# Reshaping a nanobody against a Coat F domain protein

The nanobody covers a helical face of a Coat F domain protein from Moorella, where a small hydrophobic patch sits among charged and polar side chains. Every structure and binding effect described here is predicted by computer, and none is measured in a laboratory.

Target sequence: MDWRDKIRRVLELDQTELALWSEIAAGAPSEKLRAIIRAMMEREREEMRALQSILTSHGGWYPGPAGPSGYPPYSEKD

Starting nanobody: QVQLQESGGGLVQAGGSLRLSCTTSGFSFIFNVLSWFRQAPGEEREFVGAIRVSSGSTDYADSVKGRFTISRDNAKNTFYLQMNSLKTEDTAVYYCAAMFGRTKDTRNPEQYLYWGQGTQVTVSS

Numbering runs sequentially along each chain, without an antibody scheme. Each candidate is compared with the parent sequence, meaning the best design so far.

## E110T

Glu110, in the binder's CDR3 loop, forms a salt bridge with target Arg38, hydrogen bonds to Ser22, rests against Met41 and bonds to Arg45 through its backbone. If the parent sequence acquires E110T, which way does predicted binding move?

Downward, most likely, and no reliable pose emerges. Threonine is short and uncharged, so it probably cannot replace the link to target Arg38.

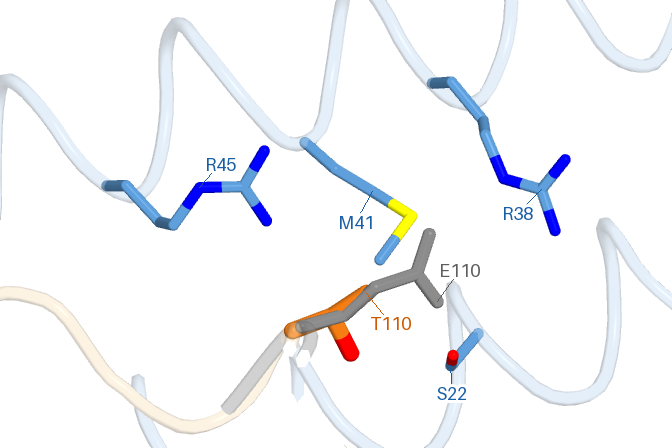
E110T is overlaid on the earlier pose beside target Ser22, Arg38, Met41 and Arg45, with the old side chain gray, the new one orange and target residues blue. Only one of the repeated predictions is pictured each time, with dashes for its possible hydrogen bonds; the description keeps to bonds found in a majority of the models.

## F31D

Phe31 in CDR1 only grazes target Gln52. Does F31D improve, impair or maintain binding?

It likely improves predicted binding, and this candidate becomes the parent sequence. The pose shifts, rearranging CDR3 hydrogen bonds and leaving Asp31 near the similarly charged target Glu12. These contacts do not explain the gain.

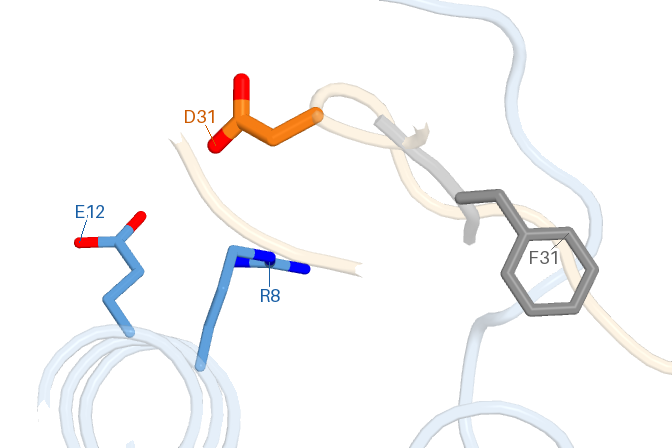
F31D is shown near target Arg8 and Glu12, with the old binder overlaid on the new pose.

## Q111L

Gln111 in CDR3 hydrogen bonds with target Gln15 and lies against Leu18 and Ala19. Does Q111L undermine what the parent sequence does well?

No, it is predicted to build on it, and the substitution is carried forward. Leu111 keeps both hydrophobic contacts, while binder Arg102 gains a salt bridge to target Glu12. Leucine plausibly suits this nonpolar patch better than an amide does.

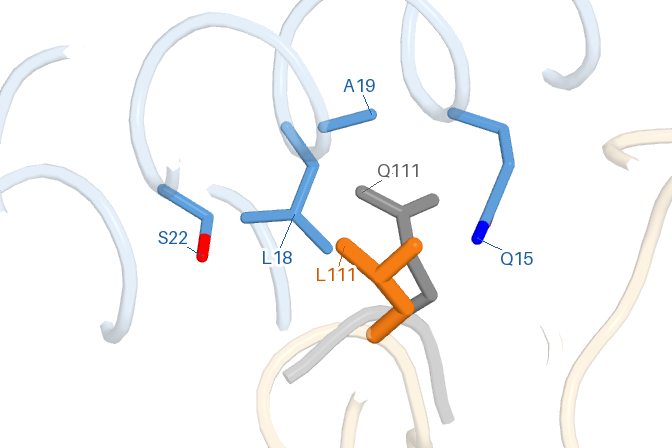
Q111L is shown with target Gln15, Leu18, Ala19 and Ser22.

## S28T

Ser28 in CDR1 brushes target Thr56. Would S28T make a stronger or a weaker candidate?

Neither: the prediction is about equal, so the parent sequence stays. The pose shifts and Thr28 settles against target Thr56, apparently to little benefit.

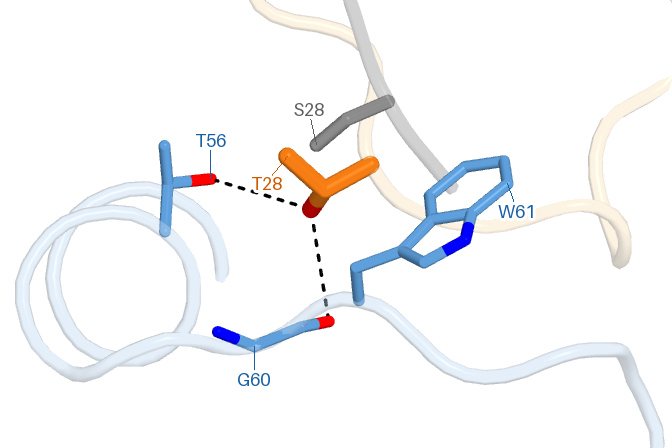
S28T is shown with target Thr56, Gly60 and Trp61.

## N108H

Asn108 in CDR3 hydrogen bonds to target Ser22. Does N108H give a better, worse or equivalent binder?

A worse one, by prediction. His108 hardly reaches that serine, and in the shifted pose binder Glu110 loses its salt bridge to target Arg38. The bulkier ring may disturb this polar cluster.

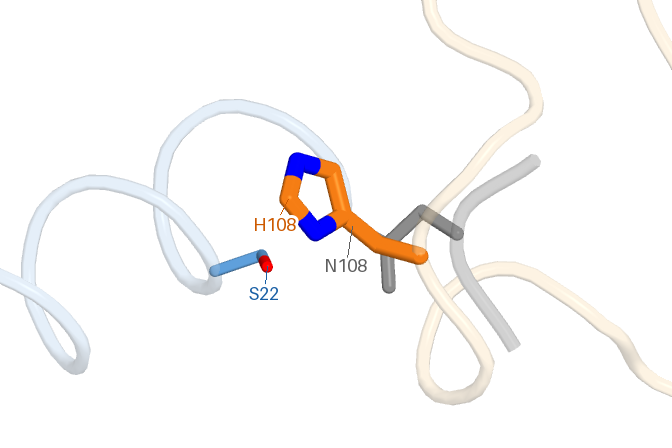
N108H is shown with target Ser22.

## L111W

The binder's Leu111 sits on target Leu18 and Ala19. Would L111W be a step backward?

Yes, predicted binding worsens sharply, and the binder cannot be placed with confidence. Tryptophan is hydrophobic too, but probably too large for this spot.

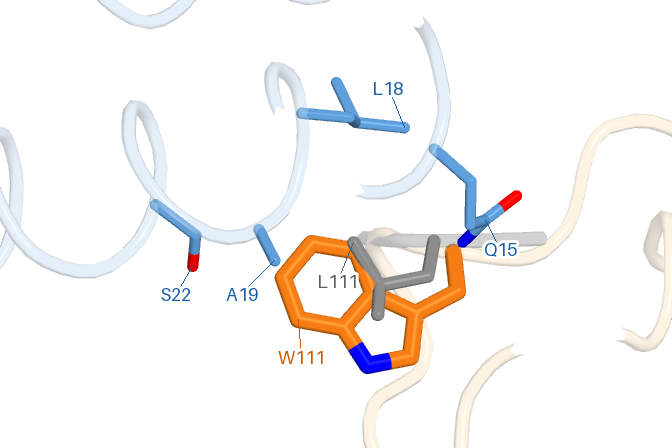
L111W is shown with target Gln15, Leu18, Ala19 and Ser22.

## S55L and L111F

Ser55 in CDR2 has no stable target contact, while Leu111 covers target Leu18 and Ala19. With S55L and L111F together, where does predicted binding go?

Steeply downward. Phe111 keeps the patch and Leu55 reaches target Pro73 and Tyr74, but the pose shifts and binder Phe29 leaves target Gln52 and Leu55. Neither substitution can be blamed alone.

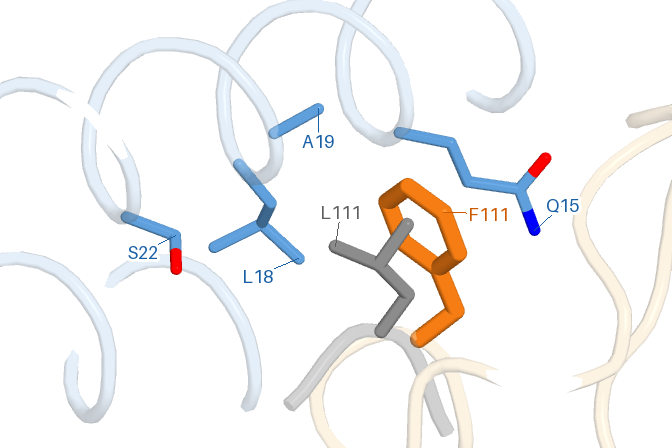
L111F is shown with target Gln15, Leu18, Ala19 and Ser22.

## T103H and L111Y

Thr103 in CDR3 skims target Gln15, near the patch under binder Leu111. Are T103H and L111Y expected to improve, impair or maintain binding?

They likely impair it severely. Both new rings touch target Ala19, but position 111 loses target Leu18, and binder Arg102 loses its salt bridge. Crowding is a possible cause, though the two effects cannot be separated.

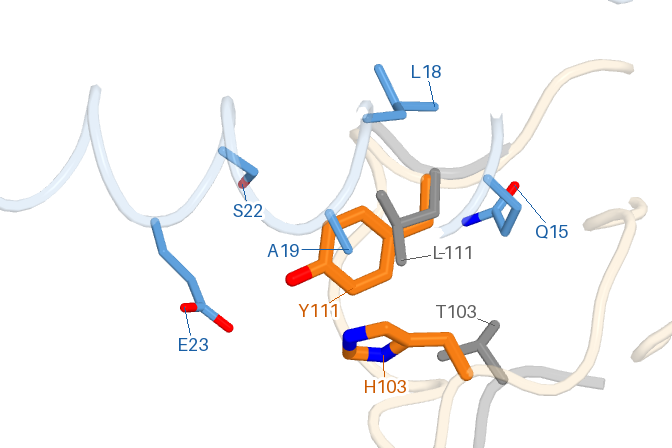
T103H and L111Y are shown with target Gln15, Leu18, Ala19, Ser22 and Glu23.

## S55M and Y114R

Tyr114 in CDR3 lies against target Arg49 and Gln52 and hydrogen bonds to the latter, while binder Ser55 has no steady partner. Do S55M and Y114R undermine the parent sequence?

Yes, predicted binding falls greatly, with no dependable pose. An arginine might be repelled by target Arg49, although the methionine could also contribute.

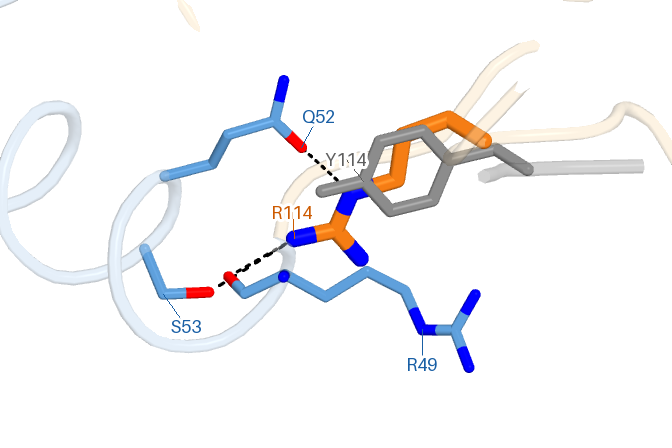
Y114R is shown with target Arg49, Gln52 and Ser53.

## L111V

The parent sequence still holds Leu111 against target Leu18 and Ala19. Is the L111V candidate stronger or weaker?

Weaker, the prediction suggests. Val111 touches the same pair, but the pose shifts and, despite new CDR3 contacts elsewhere, binder Glu110 loses its hydrogen bond to target Ser22. The loop may be adjusting to valine's shorter reach.

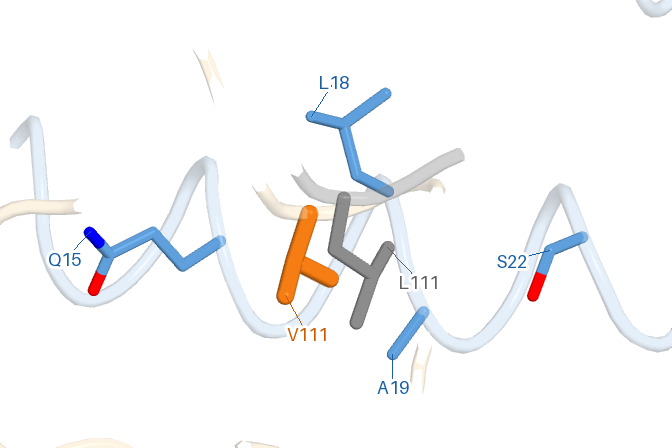
L111V is shown with target Gln15, Leu18, Ala19 and Ser22.

## L111N

L111N swaps the leucine on target Leu18 and Ala19 for a polar residue of similar size. Better binder, worse binder or equivalent?

Worse, as modelled. Asn111 makes a backbone hydrogen bond to target Gln15 and keeps Ala19 but loses Leu18. As with glutamine, an amide seems a poorer match for this patch.

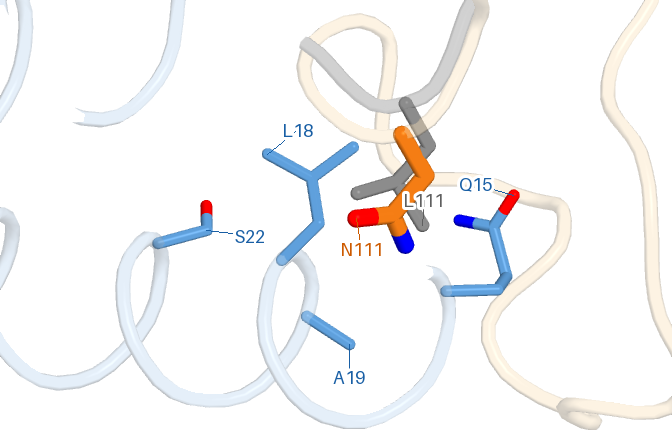
L111N is shown with target Gln15, Leu18, Ala19 and Ser22.

## I30Y

Ile30 in CDR1 leans on target Tyr62 and Pro65. Would I30Y set the binder back?

No, the prediction is more like standing still, and the parent sequence is retained. Tyr30 finds no lasting contact, which suggests that the isoleucine's contacts contribute little.

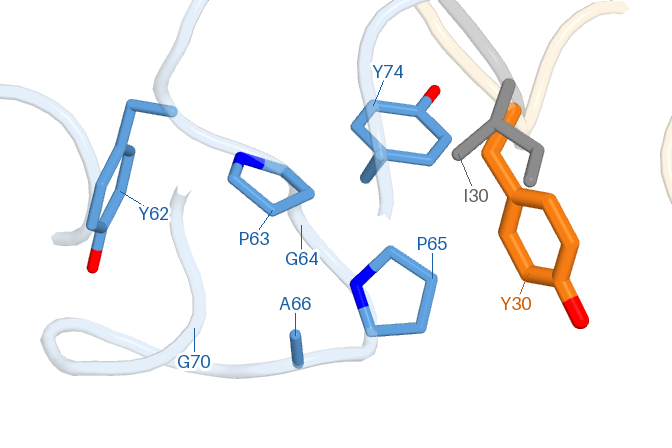
I30Y is shown with target residues including Tyr62, Pro65 and Tyr74.

## L111W and L113M

In CDR3, Leu111 covers target Leu18 and Ala19, while Leu113 meets target Arg45 and Met48 and bonds to Arg49 through its backbone. Which direction would L111W with L113M take predicted binding?

Far downward, leaving no trustworthy pose. Tryptophan alone does similar damage, so this says little about Met113.

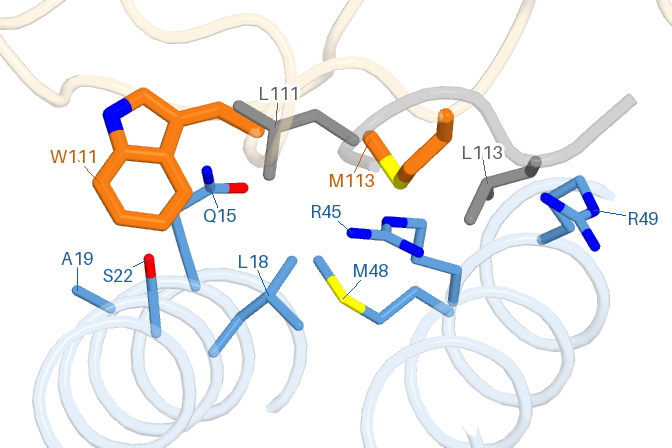
L111W and L113M are shown with target Gln15, Leu18, Ala19, Ser22, Arg45, Met48 and Arg49.

## S28D

The binder's Ser28 makes only glancing contact with target Thr56. Does S28D help, harm or maintain binding?

It likely maintains predicted binding and is not kept. Asp28 meets target Trp61 in a shifted pose. Together with S28T, this suggests a position tolerant of small polar residues.

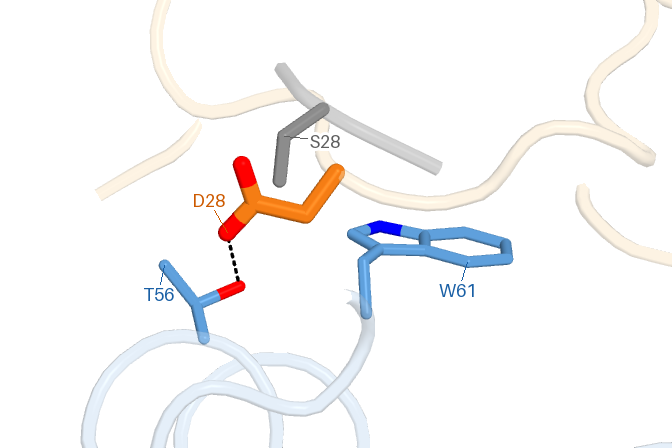
S28D is shown with target Thr56 and Trp61.

## S55G and L111F

Binder Ser55 lacks a consistent contact, and Leu111 rests on target Leu18 and Ala19. Do S55G and L111F undercut the parent sequence?

Yes, predicted binding drops. Gly55 stays unengaged and Phe111 keeps the patch, but the pose shifts and binder Asn108 loses its bond to target Ser22. Both phenylalanine candidates fare poorly, which casts suspicion on the ring without isolating it.

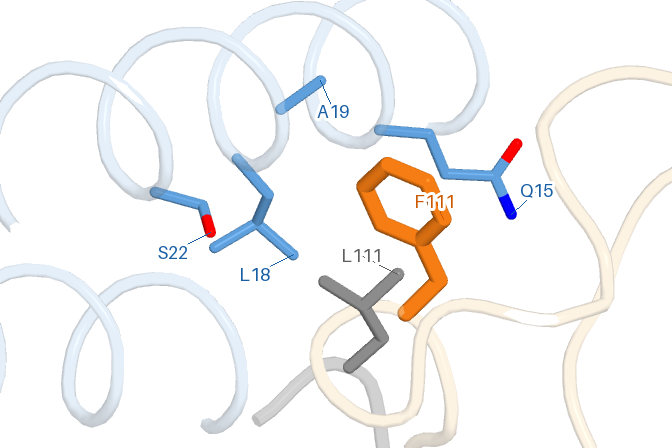
L111F is shown with target Gln15, Leu18, Ala19 and Ser22.

## S28T and N32Y

In CDR1, Ser28 just reaches target Thr56, and Asn32 has no regular partner. Would S28T with N32Y be a stronger or a weaker candidate?

Stronger, according to the prediction, and both substitutions are kept. Tyr32 lies against target Gln52 and hydrogen bonds to it, while Thr28 holds no steady contact. In the shifted pose, binder Phe29 leaves target Gln52 and Leu55, and binder Asp31 moves away from the like charge of target Glu12. Since S28T alone changes little, tyrosine probably drives the gain.

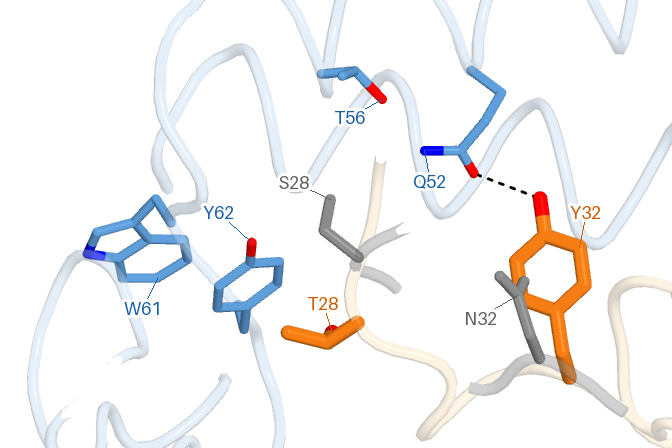
S28T and N32Y are shown with target Gln52, Thr56, Trp61 and Tyr62.

## S28T, F31D, N32Y and Q111L together

The best design carries these four substitutions and is predicted to bind far better than the start, with moderate confidence in its modelled interface.

Final nanobody: QVQLQESGGGLVQAGGSLRLSCTTSGFTFIDYVLSWFRQAPGEEREFVGAIRVSSGSTDYADSVKGRFTISRDNAKNTFYLQMNSLKTEDTAVYYCAAMFGRTKDTRNPELYLYWGQGTQVTVSS

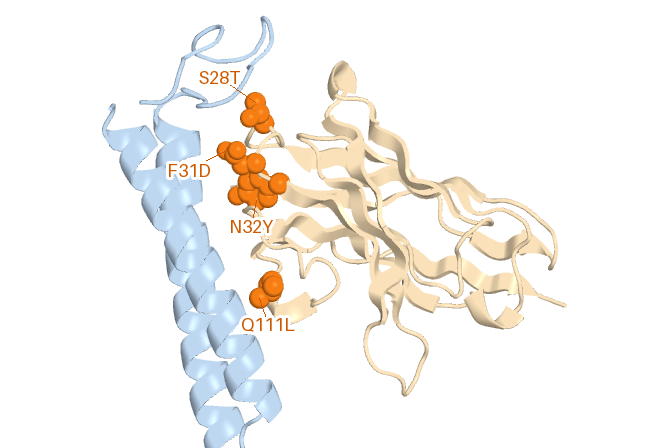
The final complex shows the target in pale blue and the binder in pale orange, with side chains that differ from the start as orange spheres.

## What this target wants

The predictions favor an interface carried mainly by CDR3. Target Leu18 and Ala19 are best matched by a medium-sized aliphatic side chain, leucine, at binder position 111. Valine and the amides do less well, as does every candidate with an aromatic ring there, though only tryptophan is tested alone.

Around that patch, the predictions favor keeping a compact hydrogen bonder, Asn108, for target Ser22 and an acid, Glu110, for target Arg38. Binder Phe100 packs against target Leu11 and Glu12, and binder Arg102 pairs with that glutamate. Binder Leu113 and Tyr114 cover the target helix from Arg45 to Gln52.

In CDR1, the favored residues are Tyr32, which reaches target Gln52, and Asp31, for reasons that remain unclear, while positions 28 and 30 tolerate the substitutions tried. The predictions argue against extra bulk at binder position 111, disruption of the polar pair at 108 and 110 and, more tentatively, a positive charge at 114.